User: The target is a KTSC domain-containing protein from an unclassified Hydrogenophaga.

Target sequence: MVLDAFACSDVRESSDVSRICYDKAERYMVIQLKTTNYHYCEIDAATVQGLLQASSKRQFFQTRIRGSGSDGPFDCRTHPIPKKYRQ

Starting nanobody, numbered sequentially along the chain: EVQLVESGGGLVQPGGSLRLSCAASGFKISRYNLAWFRQAPGKEREGVSGIYNGLDLAYYADSVKGRFTISSDNAKNTVYLQMNSLRPEDTAVYYCARAGPGSTRILTPADFEYWGKGTLVTVSS

Computed backbone of the complex, before any changes:
């Protein structure tokens, strides 16, 4: 479970992406797809900025952030969750 | 009443610097995404830089990266644009704008609800 303590932005212009939260110092993002939260680790600010600016946030997320799922570039199974957000 | 008032424009030589200010009233800037746009004569208004105050993130058009820095001061309710290494092609009227709630494309003019009247920046020898 991700703590509610870090900064979030609601998203109005996407049918799938409803909320993006990002801790720049910890390089940790939570994205809400409809009602389900997913987390991404060691994700740089430039990638999160690209997501925020994307005309299709769904397409950007799928291709640039999720990628190959568990083999994706920011998957928290292969990139450590910051201590601040563990448990 | 929501107002955005730009200041700090002027005439500057190439390679020079200017700092623009956008004083906001009628709302708290910490709750909104704000951006700077510019419009040169005969051209369409284009996004320059924006700030996601809720996420403490900034975004820059490619043409200004490394030269311009956007910042905000919540206590003064003011957004700034520090412009360094100015070029003649930076000559334009610069506008401050506030995005609608939940709008995250902060270089897209259609997503902005409130606009200042602009401040002129001229970069010339």
């Amino acid at each position: 479970m991700v703590l509610d303590a870090f900064a979030c932005s609601d998203v109005r212009e996407s049918s799938d992406v409803s909320r993006i939260c990002y801790d720049k110092a910890e390089r940790y993002m939570v994205i809400q797809l409809k009602t389900t939260n997913y987390h991404y680790c060691e994700i740089d600010a430039a990638t999160v900025q690209g997501l925020l600016q994307a005309s299709s946030k769904r397409q950007f997320f799928q291709t640039r952030i999720r990628g190959s799922g568990s083999d994706g570039p920011f998957d928290c199974r292969t990139h450590p969750i910051p201590k601040k957000y563990r448990q | 009443e929501v107002q955005l008032v730009e200041s700090g424009g002027g005439l500057v030589q190439p390679g020079g610097s200017l700092r623009l200010s956008c004083a906001a009233s009628g709302f708290k800037i910490s709750r909104y995404n704000l951006a700077w746009f510019r419009q040169a004569p005969g051209k369409e208004r284009e996004g320059v830089s924006g700030i996601y105050n809720g996420l403490d993130l900034a975004y820059y058009a490619d043409s200004v990266k490394g030269r311009f820095t956007i910042s905000s001061d919540n206590a003064k309710n003011t957004v700034y644009l520090q412009m360094n290494s100015l070029r003649p092609e930076d000559t334009a009227v610069y506008y401050c704008a506030r995005a609608g709630p939940g709008s995250t494309r902060i270089l897209t003019p259609a997503d902005f609800e409130y606009w200042g009247k602009g401040t002129l920046v001229t970069v010339s020898s």

Model: Every structure and outcome here is a computer prediction, with nothing measured in a lab.

User: What does Y52F+R105H do to the starting nanobody?

Model: The modelled interaction gets weaker. In CDR2, F52 still touches target L52 but lacks the hydroxyl that hydrogen-bonded to target Q53. In CDR3, H105 keeps contact with Q53 and reaches target E13 and the A54 backbone, while binder D111 ends up near the like-charged E13. The lost bond or the repulsion could be responsible. The start remains the baseline.

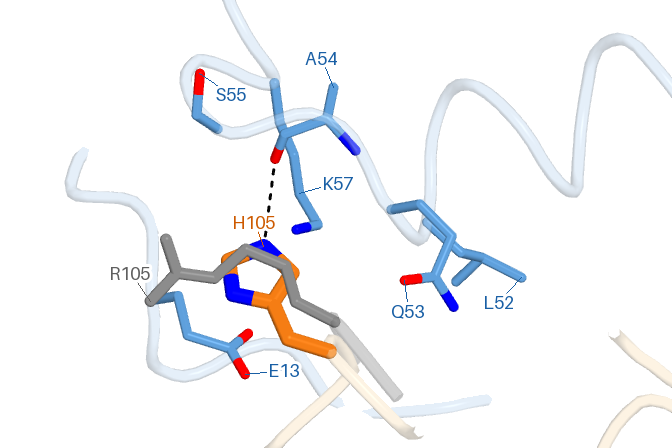
R105H near target E13, Q53 and A54, with the old side chain gray, the new one orange and target residues blue. Each close-up shows one of several predicted models, with close polar atoms joined by dashes; the text goes by what most predictions agree on, which may be fewer bonds.

User: What about G100R+R105G?

Model: The modelled interaction is far weaker, with no reliable placement on the target. In CDR3, G100 has no lasting contact, whereas R105 rests against target Q53. Glycine removes that side chain and may loosen the loop, though either swap could be the cause.

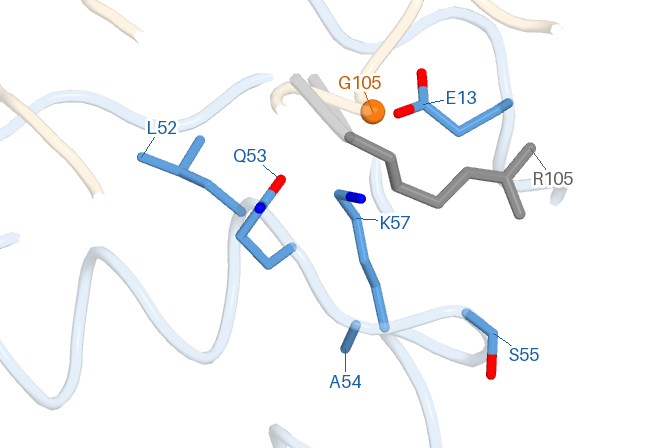
R105G overlaid on the baseline pose, near target E13, L52 and Q53.

User: And Y52W?

Model: This makes the modelled interaction much stronger. Tryptophan gives up the hydrogen bond to target Q53 but lies against Q49, L52 and Q53 on a target helix, and binder I106 now nestles against Q53 too. The broader ring probably covers enough surface to outweigh the lost bond. This mutant becomes the baseline.

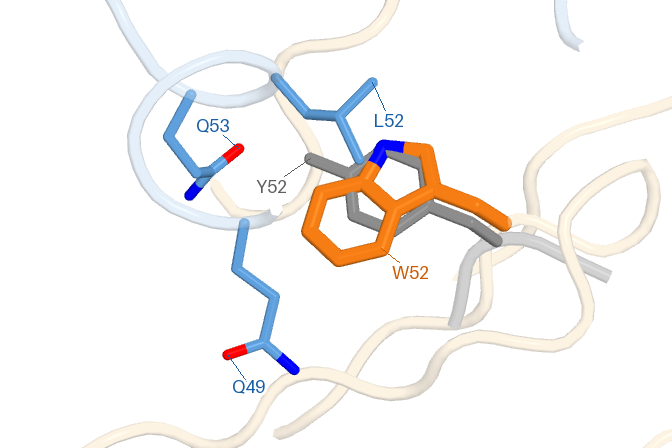
Y52W beside target Q49, L52 and Q53.

User: How does L55F+L57P fare?

Model: The modelled interaction weakens sharply, and no dependable pose emerges. In the baseline's CDR2, L55 sits against target A7, C8, S9, C21 and L52, and L57 against target Y22. Proline may distort the loop backbone, or phenylalanine may crowd the site; this pair cannot distinguish them.

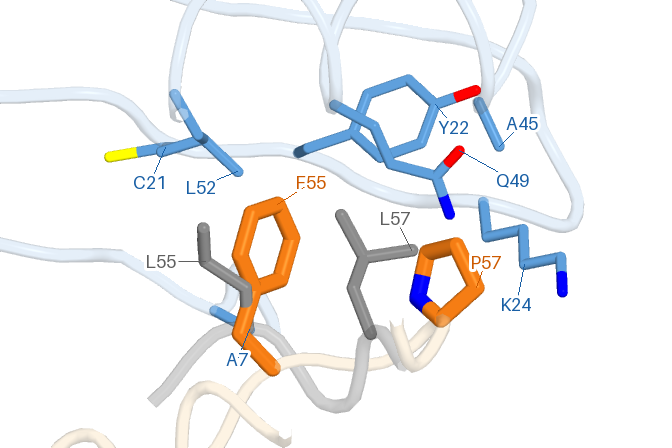
L55F+L57P overlaid on the baseline pose, near target A7, C21, Y22 and L52.

User: What happens with W52Y+S103G?

Model: The modelled interaction gets much weaker. Tyrosine regains its bond to target Q53, but loses the ring's contact with target Q49, and binder I106 no longer packs against Q53. Position 103 only grazes the target either way. New backbone bonds from CDR3 to target R12 and E13 do not compensate, and binder D111 approaches E13. Given the effect of Y52W alone, losing tryptophan is the likely cause.

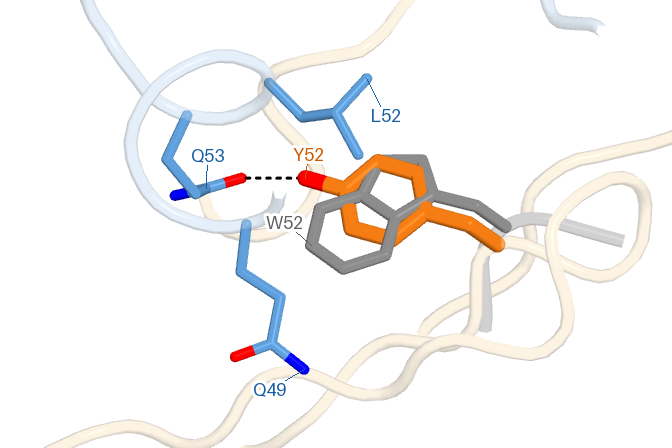
W52Y beside target Q49, L52 and Q53.

User: And Y59H?

Model: The result is a weaker modelled interaction. Y59 in CDR2 spans target Q49 and Q53, while histidine reaches only Q53. The smaller ring seems to cover too little of the helix, so tyrosine stays.

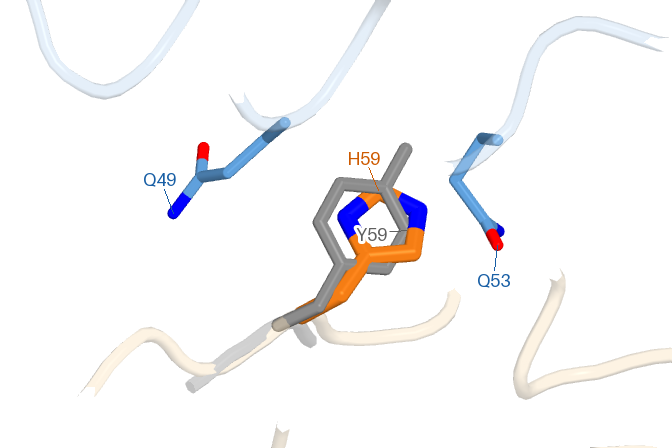
Y59H beside target Q49 and Q53.

User: What does G100R+S103H do?

Model: It strengthens the modelled interaction and becomes the baseline. The contacts do not explain why: R100 has no lasting target contact, H103 merely brushes target E13 as serine did, and binder D111 moves near that same negative charge. G100R is tolerated here, which casts suspicion on R105G in the earlier pair.

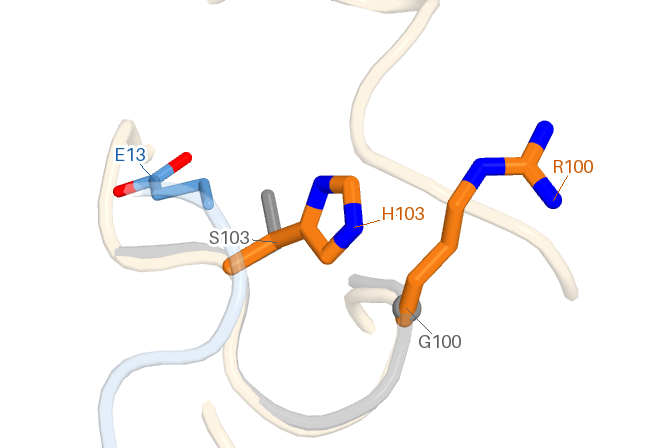
G100R+S103H with target E13.

User: How about A58Y+P101Q?

Model: A much weaker modelled interaction follows, with no trustworthy pose. In the baseline, A58 in CDR2 bonds to target Q49 through its backbone, and P101 in CDR3 skims target R12. A bulky tyrosine might disturb that bond, or losing proline might relax the loop, but the effects cannot be separated.

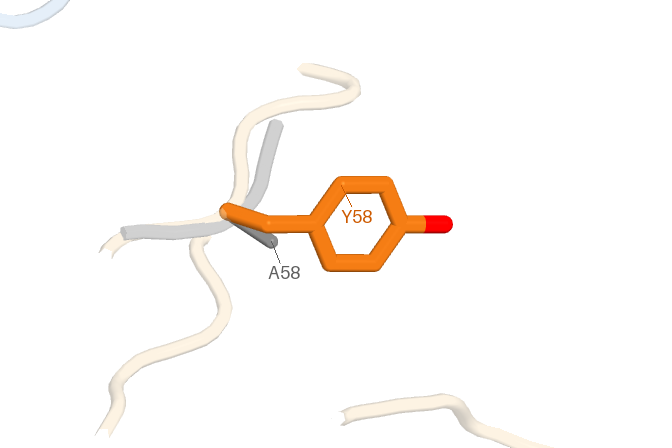
A58Y overlaid on the baseline pose, with no target residue close enough to draw.

User: And T104E?

Model: The modelled interaction gets weaker. The side chain of T104 in CDR3 hydrogen-bonds to target E13, K57 and the L52 backbone. Glutamate trades these for a bond to target S9, while keeping the backbone bond to E13 and the packing against L52 and K57. A short, neutral hydroxyl, able to both donate and accept, probably suits this spot better than a longer acid beside E13.

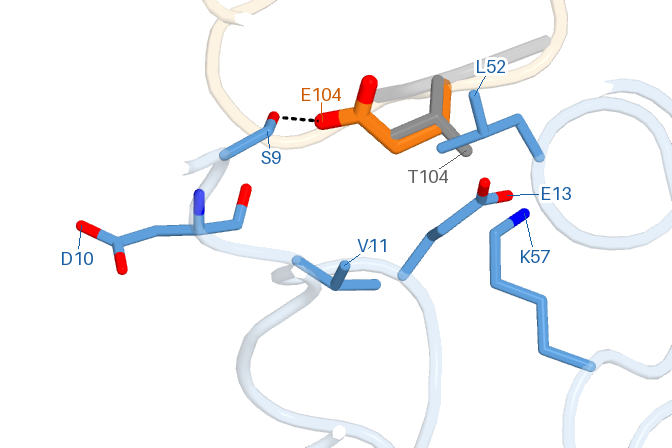
T104E among target S9, E13, L52 and K57.

User: What comes of G54K+L55F?

Model: The modelled interaction grows stronger, and both CDR2 swaps join the baseline. G54 only skims target A7 and C8, whereas K54 hydrogen-bonds to the C8 backbone. F55 keeps leucine's contacts and extends to target I20 and Y22, apparently filling this largely hydrophobic patch more fully. Binder D56 also gains a salt bridge and a backbone bond to target K24, and binder L57 reaches target A45. Neither swap can take sole credit, but proline now looks the likelier problem in L55F+L57P.

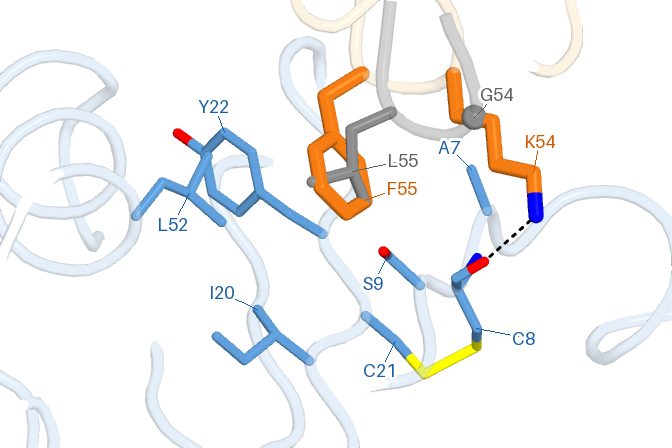
G54K+L55F against target A7, C8, I20, C21 and Y22.

User: What about R105G+I106R?

Model: The modelled interaction becomes far weaker, and its pose is uncertain. In the baseline, both CDR3 residues lean on target Q53, with backbone bonds from R105 to target L52 and from I106 to Q53. Extra flexibility at 105, or a charge replacing the hydrophobic I106, could unsettle this arrangement.

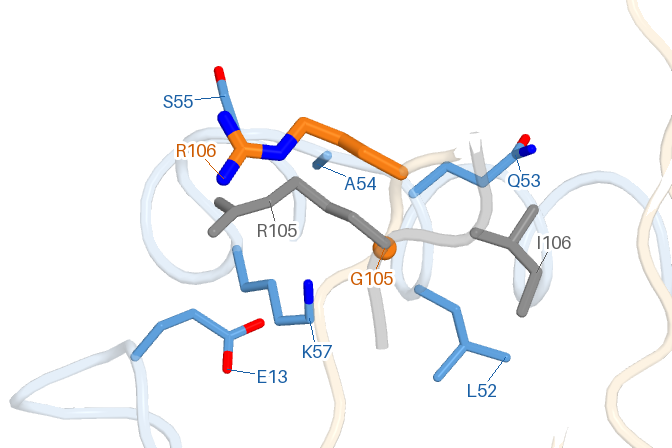
R105G+I106R near target L52, Q53 and A54.

User: And W52F+R105A?

Model: This greatly weakens the modelled interaction, leaving no convincing pose. W52 covers target Q49, L52 and Q53, and R105 also rests on Q53. Both replacements are smaller, so they plausibly strip cover from the same stretch of helix.

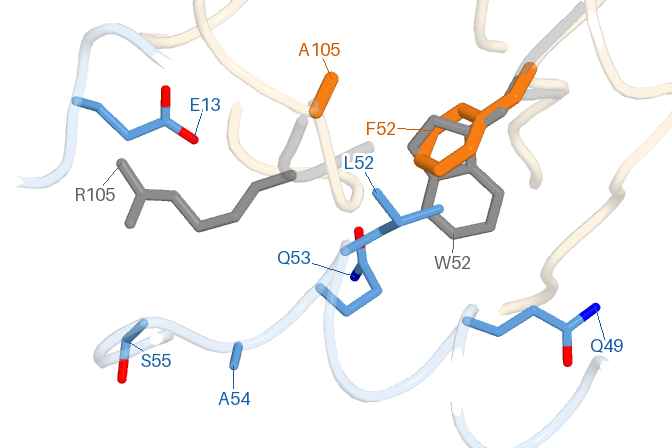
W52F+R105A overlaid on the baseline pose, near target Q49, L52 and Q53.

User: How does L57F+Y59D do?

Model: Its modelled interaction is much weaker. F57 keeps leucine's contacts with target Y22, K24, A45, V48 and Q49, and adds L52. D59 hydrogen-bonds to target Q53 but gives up tyrosine's packing on Q49 and Q53. The salt bridge from binder D56 to K24 also disappears, as does binder I106's packing on Q53. Losing tyrosine fits the Y59H result, though F57 may contribute.

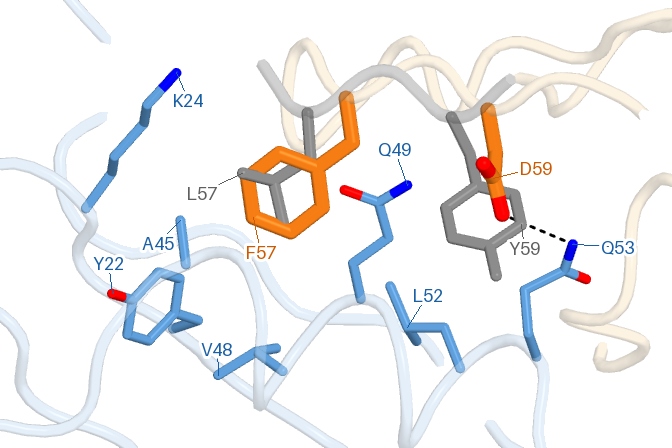
L57F+Y59D beside target Y22, K24, Q49 and Q53.

User: What does W52L+G102V do?

Model: The modelled interaction weakens severely, with no settled pose. Leucine replaces the broad ring lying on target Q49, L52 and Q53. Valine adds a branched side chain where G102 in CDR3 bonds backbone to backbone with target R12. Either could be disruptive.

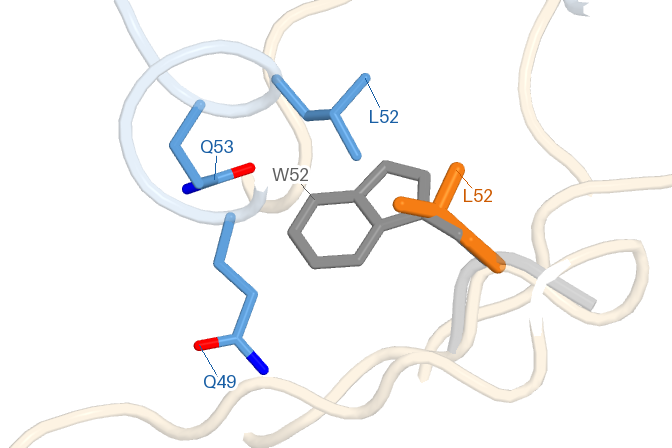
W52L overlaid on the baseline pose, beside target Q49, L52 and Q53.

User: And G102F?

Model: Alone, this swap makes the modelled interaction far weaker and the pose unreliable. Glycine probably allows the close approach or backbone shape needed to bond with target R12, which a side chain would hinder.

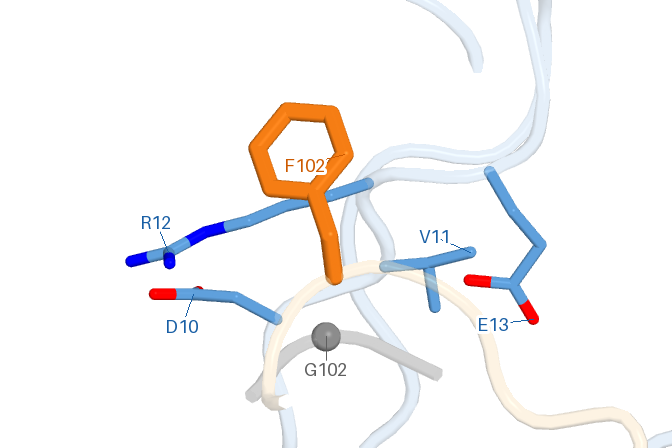
G102F overlaid on the baseline pose, near target V11, R12 and E13.

User: What about Y59L+G102Q?

Model: Again the modelled interaction is much weaker, without a credible pose. Leucine removes the ring spanning target Q49 and Q53, and glutamine replaces the glycine bonded to target R12. Single swaps at each position weaken the prediction, so both may contribute.

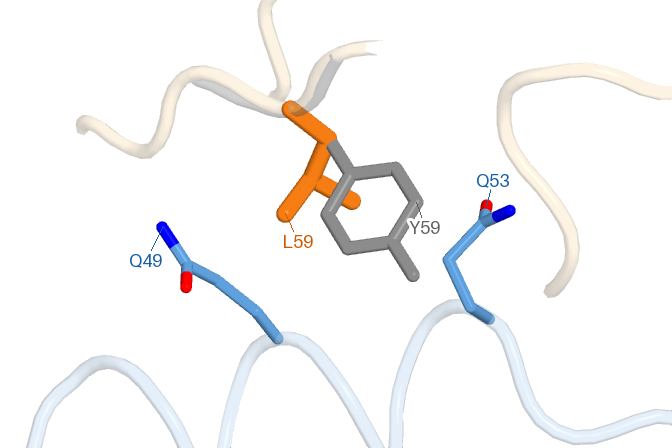
Y59L overlaid on the baseline pose, beside target Q49 and Q53.

User: Which design is best overall?

Model: The baseline carrying Y52W+G54K+L55F+G100R+S103H has a confidently predicted interface and a much stronger modelled interaction than the start.

Its sequence: EVQLVESGGGLVQPGGSLRLSCAASGFKISRYNLAWFRQAPGKEREGVSGIWNKFDLAYYADSVKGRFTISSDNAKNTVYLQMNSLRPEDTAVYYCARARPGHTRILTPADFEYWGKGTLVTVSS

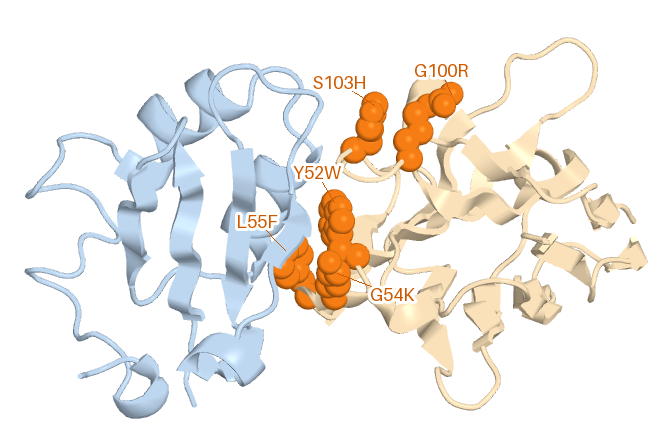
The whole final complex, with the target pale blue, the binder pale orange and side chains that differ from the start as orange spheres.

User: What does this target want from a binder?

Model: The predictions favor broad aromatic cover of the target helix bearing Q49, L52 and Q53, supplied by binder W52 and Y59. They also favor hydrophobic F55 and L57 around target I20, C21, Y22 and V48, flanked by K54 bonding to the target's C8 backbone and acidic D56 pairing with target K24.

In CDR3, they favor glycine at 102 against target R12, and threonine's small hydroxyl at 104 between target E13 and K57. R105 and I106 add packing and backbone bonds along the helix, although neither is changed alone. R100 and H103 help as a pair, for no evident reason.

They disfavor smaller side chains at binder 52 or 59, bulk at 102 and glutamate at 104. With less certainty, because the evidence comes from paired swaps, they also argue against proline at 57 and shortening R105.